# Side-chain changes in an antibody Fv against a Chitinophagaceae SRPBCC protein

The site on this SRPBCC domain-containing protein from Chitinophagaceae posed a mixed chemical problem: aromatic and aliphatic surfaces needed covering, while neighboring acidic and hydroxyl groups needed polar partners or water. All structures and binding outcomes were predicted from models, and none was measured.

Target: MIVKTIFQEVIFNKVKASTLFELYTDPIQHEAATGAAAIISGRLGEPFNLYNGFCFGENIDLKVNQLIIQSWRTDGWPEGFDDSVVVIKLIEQDENTLLYLTHANVPSALAASLHNGWHQFYWNKWKAYLQIKNSSGT

Starting Fv: VH: QVQLVQSGAEVKKPGASVKVSCKASGYTFTNYEITWVRQAPGQGLEWMGWINPESGDTNYAQRLQGRVTMTTDTSTSTAYMELRSLRSDDTAVYYCARGSGVFPGGGLNQLKPWGQGTLVTVSS VL: DIQMTQSPSSLSASVGDRVTITCRASQSIDENLNWYQQKPGKAPKLLISAGGFLQSGVPSRFSGSGSGTDFTLTISSLQPDDFATYYCQQGKSDPLTFGQGTKLEIK

Folding the sequences together gives this model.
Amino acid sequence: MIVKTIFQEVIFNKVKASTLFELYTDPIQHEAATGAAAIISGRLGEPFNLYNGFCFGENIDLKVNQLIIQSWRTDGWPEGFDDSVVVIKLIEQDENTLLYLTHANVPSALAASLHNGWHQFYWNKWKAYLQIKNSSGT
Amino acid sequence: QVQLVQSGAEVKKPGASVKVSCKASGYTFTNYEITWVRQAPGQGLEWMGWINPESGDTNYAQRLQGRVTMTTDTSTSTAYMELRSLRSDDTAVYYCARGSGVFPGGGLNQLKPWGQGTLVTVSS
Amino acid sequence: DIQMTQSPSSLSASVGDRVTITCRASQSIDENLNWYQQKPGKAPKLLISAGGFLQSGVPSRFSGSGSGTDFTLTISSLQPDDFATYYCQQGKSDPLTFGQGTKLEIK
């Protein structure tokens, strides 16, 4: 049973940590930014499912605007593997926010797909969504 | 339980078309690709292509390009494969199979489960 | 396209034997190899998925190993129920391709 850890560092220019935290933990904003249904909250121990039920797990720990820790798996997760762990850490620097992703305990065969998936289905979609909101100017 | 049930056997003449159905149950139909694979009598497995029911995207084997069309009906959780301009060497058992998930973490490109197969016989 | 070459094409073995079937890819597929068992008149059945993951309900005498270009399916102690044709399939890229199959006959 071989597992891998995914590490990513993503900068969001002129975006507050509270904005990113709410994009993930608020189900209405989560769906608005990704285009896919989400059931999620900012409450400890609560189950979540994202992307029309394809991704799911439980909130393990949350520090408002700073830290999200979740157990995490997909539908069709390889049999015999435990849930993975997703850690999202948000650090404001000047006008920007740095997002650090650690996605640990990932079945090795899924690691490349999930690495690219975080960019494709979250960070790139968030940047596009926020760019539209900024251009609206109010 | 996840299940794929295919339409019955067909006998066709050269030049005709065939459309095989594949009804899925026991999972969220739009979360997974449907892949079609055929097997001529006494031969190995030949990948024909897949369809993503979520996006409608398809990818077909090059040697079948122009003769094959894959579609889905999400309201009935059914996939279809149509093969046109049939030739005698298209005689095969046609399988549908559930492929990769269409979202992150579904990228194993494994085929599980398979339908029971549909024999298509092309004879003059 | 990635070509998959299985060896041997057929083999005969006795109950209790250790059986090894090999699969070679024409280029690296990392660990993206799936193994299927097919019995006469039936659809293929997934035994082992990419990364060597044994599927539910598959006996523990089946195992898969390898990465890159060379892969092995092993049956540690052959049973009468193992009479079948075995296929490898690369899952790295489209078109998905299968080996030509290995017919296992039990003496």

H: and L: mark the binder's heavy and light chains, and unprefixed residues belong to the target. Numbering is sequential along each chain. Each variant was built on and compared with the reference, the best design up to that point.

## 1. L:p.Phe53Thr

L:Phe53, in CDR-L2, rested against Pro78, Phe81, Pro107 and Ala109. With threonine there, the modelled complex appeared more stable, and the variant became the reference. L:Thr53 contacted Pro78 and Glu79, suggesting that a compact, branched side chain suited this loop better than a ring.

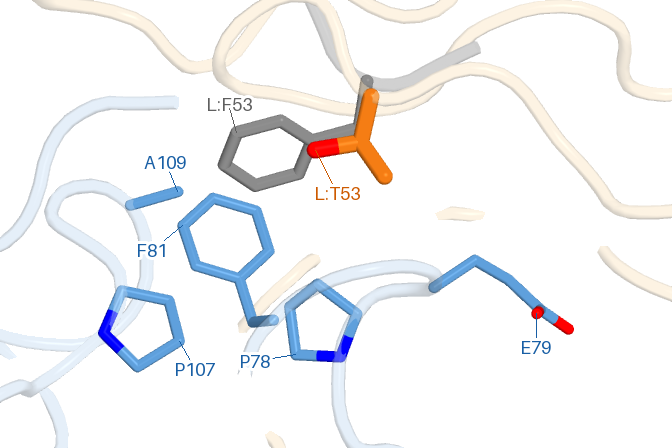
L:p.Phe53Thr near Pro78, Glu79 and Phe81, with the old side chain gray, the new one orange and target residues blue. Each close-up shows one of several predicted models, with close polar atoms joined by dashes; the text counts only contacts that most of the models share.

## 2. H:p.Thr28Ile and H:p.Val102Thr

H:Thr28, in CDR-H1, had no lasting target contact, and H:Val102, in CDR-H3, grazed Phe121. In silico, the pair lowered affinity sharply. No reliable pose emerged, and the effects of the two changes could not be separated.

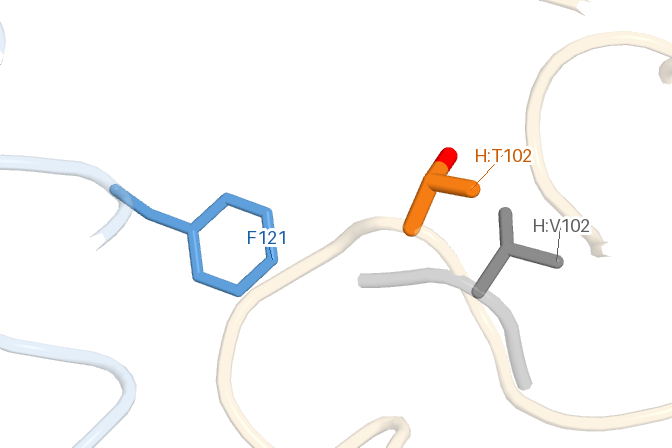
H:p.Val102Thr with Phe121.

## 3. H:p.Val102Tyr

Tyrosine replaced H:Val102 at the fringe of Phe121. The predicted strength of binding shrank greatly. The model could not place the binder with confidence; possibly the large ring disturbed the shape of CDR-H3.

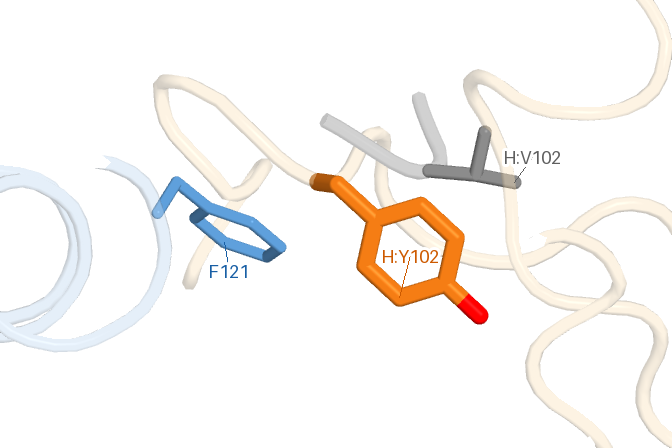
H:p.Val102Tyr with Phe121.

## 4. H:p.Val102Thr

This change alone exchanged a methyl group for a hydroxyl in the residue grazing Phe121. Its computed consequence was much worse binding. The pose was unresolved, which so slight an original contact did not explain, but H:p.Thr28Ile was evidently not needed for a loss like that of variant 2.

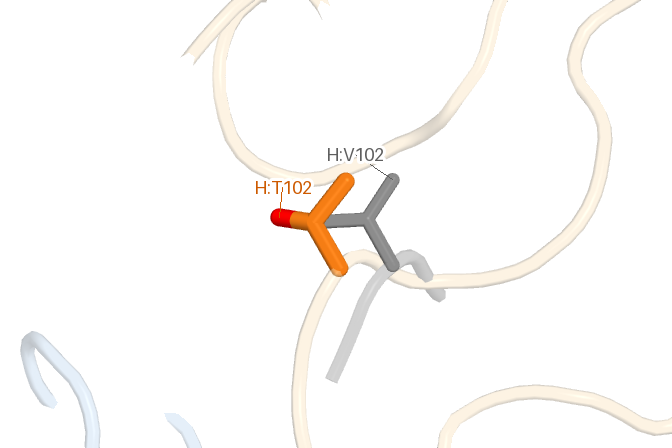
H:p.Val102Thr, with no target residue close enough to draw.

## 5. H:p.Phe103Leu and L:p.Ala50Val

H:Phe103, in CDR-H3, lay against Tyr51, Phe54 and Phe121, while L:Ala50, in CDR-L2, brushed Ala109. Against the reference, the pair was predicted to lose heavily on binding. No dependable pose showed which change was responsible.

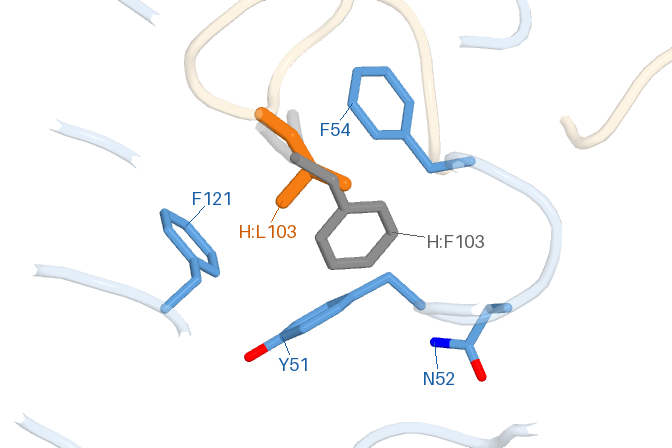
H:p.Phe103Leu with Tyr51, Asn52, Phe54 and Phe121.

## 6. L:p.Thr53Ile

L:Thr53 contacted Pro78 and Glu79. The predicted effect of isoleucine was favorable for binding, and this variant became the reference. L:Ile53 met Pro78 and Phe81, and L:Glu31 in CDR-L1 gained packing against Ser108. Isoleucine probably helped by keeping threonine's branched shape while offering more nonpolar surface.

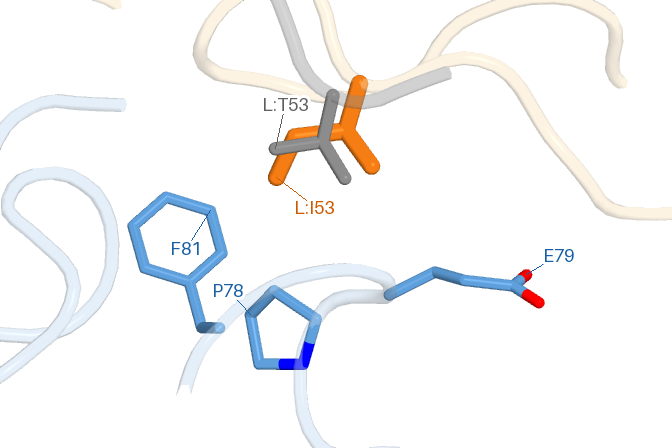
L:p.Thr53Ile with Pro78, Glu79 and Phe81.

## 7. H:p.Val102Thr

Threonine again replaced the valine skimming Phe121, now with L:Ile53 present. The modelled complex appeared less stable than the reference. H:Thr102 made the same marginal contact, so the contacts left the loss unexplained.

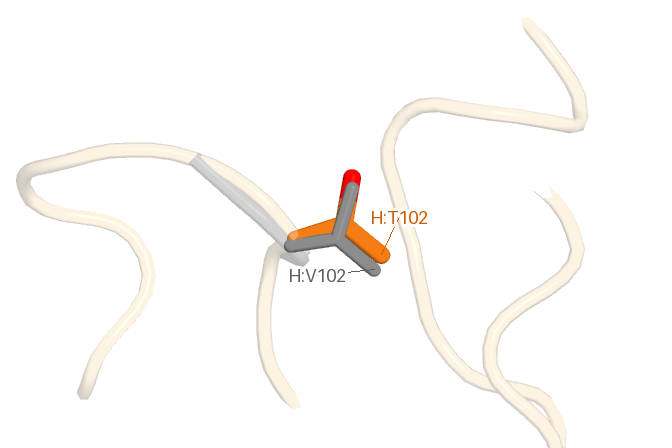
H:p.Val102Thr, with no target residue within drawing range.

## 8. H:p.Gly105Ala

H:Gly105, in CDR-H3, lightly touched Phe54, Thr74, Leu110, Ser113 and Leu114. In silico, alanine lowered affinity severely. No credible pose was found. The added methyl may have crowded this enclosed position or disfavored a backbone turn accessible to glycine.

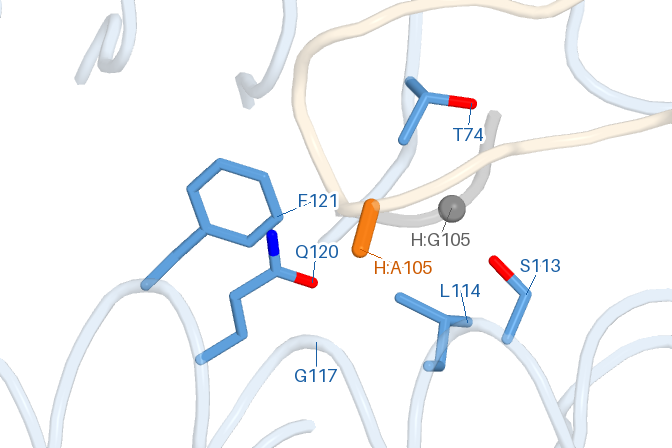
H:p.Gly105Ala laid onto the earlier design's pose, with Thr74, Ser113, Leu114 and Phe121.

## 9. H:p.Val102Met and H:p.Phe103Trp

Both H:Val102, at the edge of Phe121, and H:Phe103, against Tyr51, Phe54 and Phe121, were enlarged. The expected strength of binding fell steeply. The binding geometry was undetermined; excess bulk was a plausible cause, though neither change was isolated.

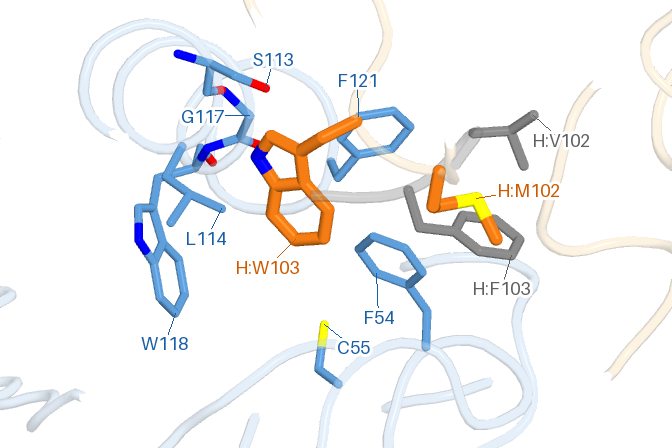
H:p.Val102Met and H:p.Phe103Trp with Phe54, Cys55, Trp118 and Phe121.

## 10. H:p.Gly101Leu and H:p.Phe103Thr

H:Gly101, in CDR-H3, just reached Phe54, which H:Phe103 contacted along with Tyr51 and Phe121. The computed consequence of the pair was far worse binding. No trustworthy pose remained. Either change could have distorted the loop, leucine by removing a glycine's flexibility or threonine by branching close to the backbone.

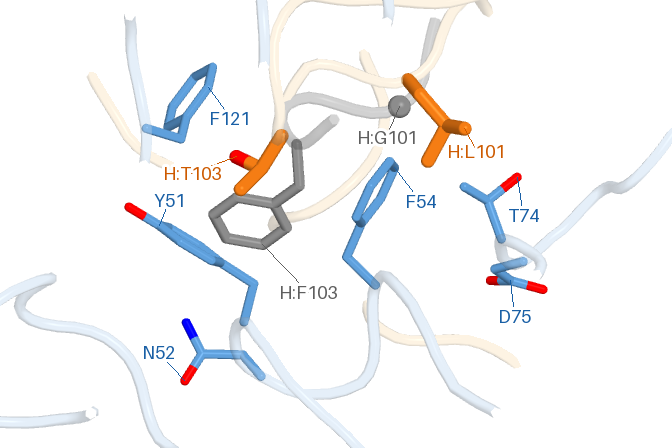
H:p.Gly101Leu and H:p.Phe103Thr with Tyr51, Phe54, Asp75 and Phe121.

## 11. H:p.Val102Thr and H:p.Phe103Gly

H:Val102 grazed Phe121, and H:Phe103 lay against Tyr51, Phe54 and Phe121. Against the reference, the pair was predicted to win on binding, and both changes were carried forward.

H:Thr102 still grazed Phe121, and H:Gly103 only brushed Phe54 and Phe121. The H:Gly105 backbone gained a hydrogen bond to Ser113, H:Pro104 now sat against Tyr51, Cys55 and Phe121, and L:Ile53 lost its packing on Pro78. Since threonine alone had been unfavorable in variant 7, the gain pointed to glycine, at least beside H:Thr102. Its flexibility may have let the loop settle more favorably.

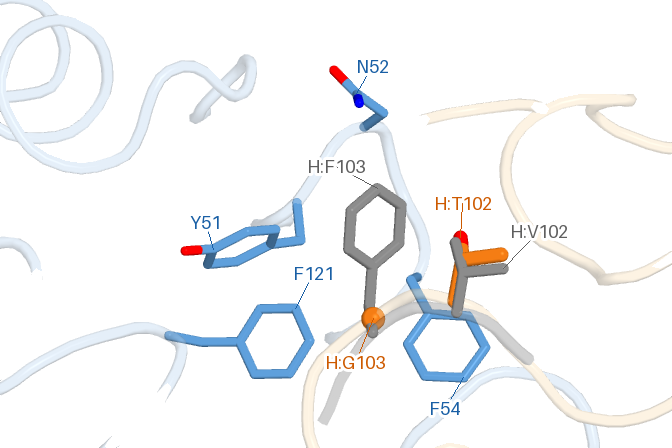
H:p.Val102Thr and H:p.Phe103Gly with Tyr51, Asn52, Phe54 and Phe121.

## 12. H:p.Gly106Asp

H:Gly106, in CDR-H3, made glancing contact with Phe54. The predicted effect of aspartate was unfavorable for binding. H:Asp106 merely brushed Ser113, the H:Gly107 backbone gained a hydrogen bond to that serine, and L:Ile53 regained Pro78. However, H:Tyr32 lost its hydrogen bond to the Asp75 backbone and H:Leu108 its packing on Ala109, suggesting a costly rearrangement.

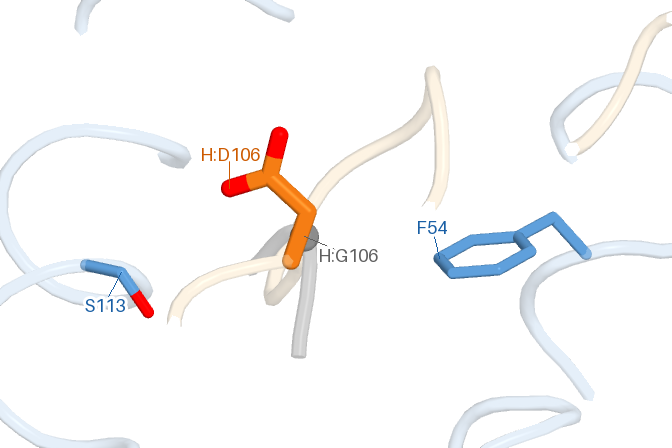
H:p.Gly106Asp with Phe54 and Ser113.

## 13. H:p.Asn31Lys and H:p.Pro104Ala

H:Asn31, in CDR-H1, hydrogen-bonded to the Asn52 backbone and rested on Phe54, while H:Pro104 contacted Tyr51, Cys55 and Phe121. Carrying both changes, the modelled complex appeared much less stable. Its pose was uncertain. Losing either the amide's hydrogen bond or proline's rigid ring could have contributed.

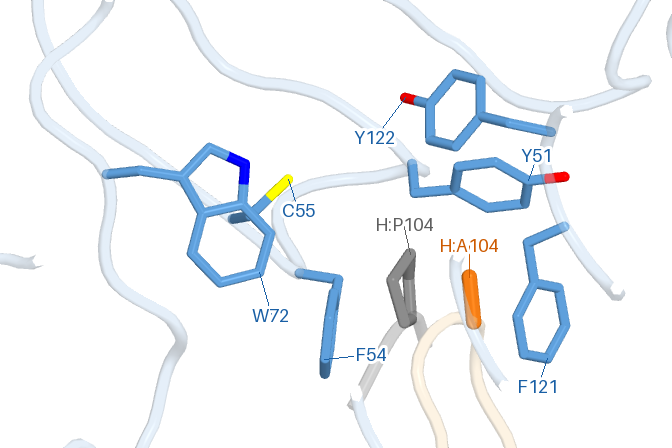
H:p.Pro104Ala with Tyr51, Cys55, Trp72 and Phe121.

## 14. H:p.Tyr32Arg

H:Tyr32, in CDR-H1, packed against Phe54 and Asp75 and hydrogen-bonded to the latter's side chain and backbone. In silico, arginine lowered affinity. H:Arg32 formed a salt bridge with Asp75, and the L:Ser56 backbone gained a hydrogen bond to Glu79. These apparently did not repay the loss of tyrosine's ring packing and hydrogen bonding.

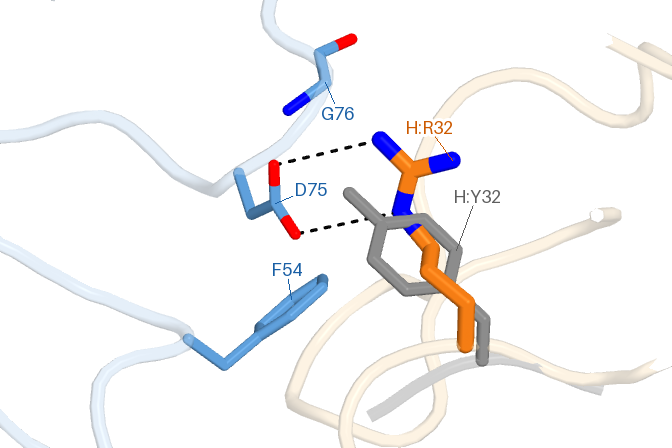
H:p.Tyr32Arg with Phe54, Asp75 and Gly76.

## 15. H:p.Asn31Gly and H:p.Gly101Lys

H:Asn31 engaged the Asn52 backbone and Phe54, and H:Gly101 skimmed Phe54. For this variant, the predicted strength of binding dropped greatly. No convincing pose resulted. The missing amide or the long, charged lysine could each have been responsible.

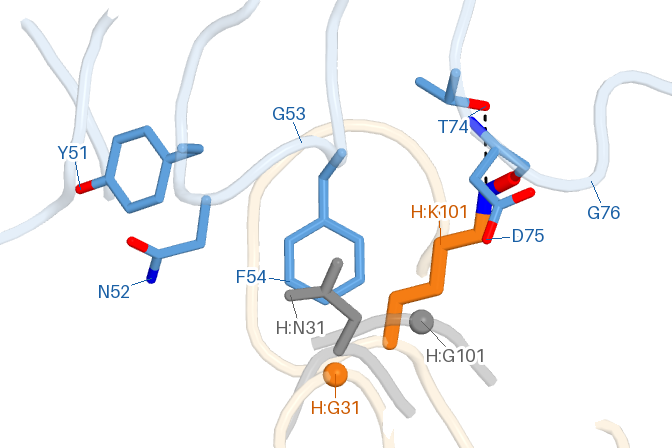
H:p.Asn31Gly and H:p.Gly101Lys with Asn52, Phe54, Thr74 and Asp75.

## 16. H:p.Thr28Ile and H:p.Gly105Ser

H:Thr28 now grazed Asn52, and the H:Gly105 backbone hydrogen-bonded to Ser113. The computed consequence of the pair was worse binding. H:Ile28 kept the faint contact, H:Ser105 packed against Leu114, the Ser113 bond passed to H:Gly106, and L:Ile53 lost its packing on Glu79. Together with variant 8, this suggested that a side chain on H:105 displaced the loop, although serine was not tested alone.

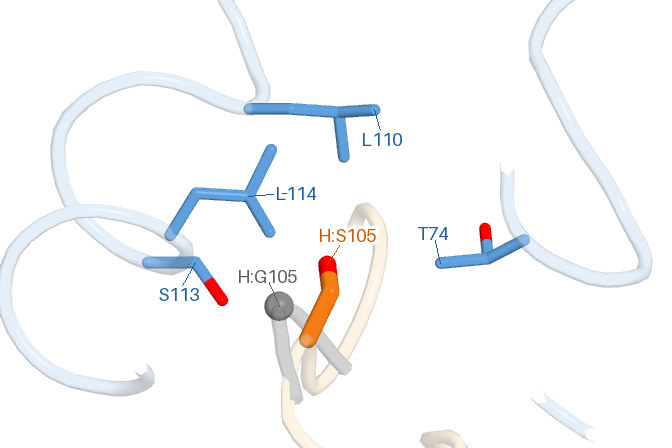
H:p.Gly105Ser with Thr74, Leu110, Ser113 and Leu114.

## 17. H:p.Pro104Leu

H:Pro104 rested against Tyr51, Cys55 and Phe121. Against the reference, leucine was predicted to lose by a wide margin. H:Leu104 left Tyr51 and contacted Cys55, Trp72, Leu114, Gly117, Trp118, Phe121 and Tyr122. This broader hydrophobic contact did not explain the loss, which may have reflected crowding or the removal of proline's backbone constraint.

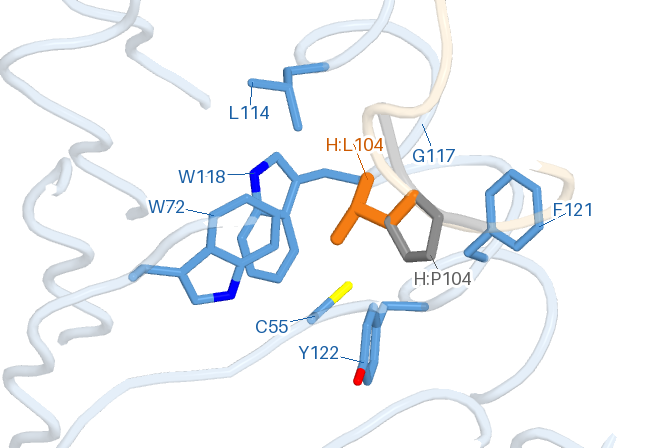
H:p.Pro104Leu with Cys55, Trp72, Leu114, Trp118, Phe121 and Tyr122.

## Final design and preferences of the site

Variant 11 was the best overall. It carried L:p.Phe53Ile, H:p.Val102Thr and H:p.Phe103Gly, had a confidently modelled interface, and was predicted to bind far better than the starting Fv.

Final Fv: VH: QVQLVQSGAEVKKPGASVKVSCKASGYTFTNYEITWVRQAPGQGLEWMGWINPESGDTNYAQRLQGRVTMTTDTSTSTAYMELRSLRSDDTAVYYCARGSGTGPGGGLNQLKPWGQGTLVTVSS VL: DIQMTQSPSSLSASVGDRVTITCRASQSIDENLNWYQQKPGKAPKLLISAGGILQSGVPSRFSGSGSGTDFTLTISSLQPDDFATYYCQQGKSDPLTFGQGTKLEIK

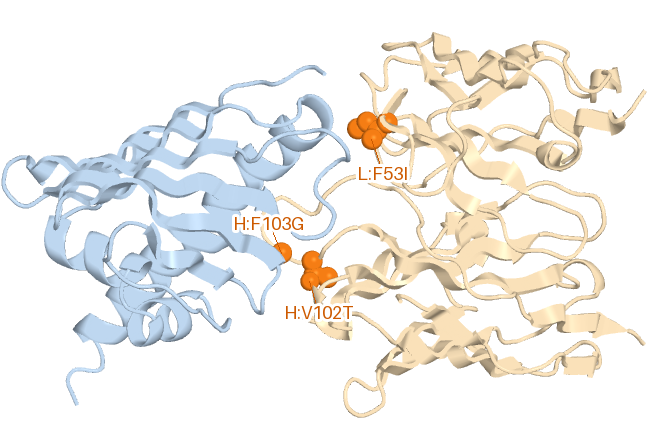
The final complex, with the target pale blue, the binder pale orange and side chains differing from the start as orange spheres.

The predictions favored a flexible, glycine-rich CDR-H3 with H:Gly103 beside H:Thr102, H:Pro104 against the aromatic patch, and the H:Gly105 backbone bonded to Ser113. On the Phe54–Asp75 surface, they favored H:Tyr32, which supplied both a ring and a hydroxyl. At L:53, they favored a branched aliphatic side chain near Phe81.

The interface also rested on the H:Asn31 amide at the Asn52 backbone, nonpolar H:Leu108 against Pro78, Ala109 and Leu110, and L:Glu31 hydrogen-bonded to Ser108 and the Ala109 backbone. The first was changed only in pairs, and the others were never varied.

The predictions argued against side chains at H:105, aspartate at H:106, arginine at H:32, leucine at H:104, and tyrosine or an unaccompanied threonine at H:102. Paired changes also cautioned against long side chains at H:101. Overall, they favored a well-fitting loop over additional bulk or contacts.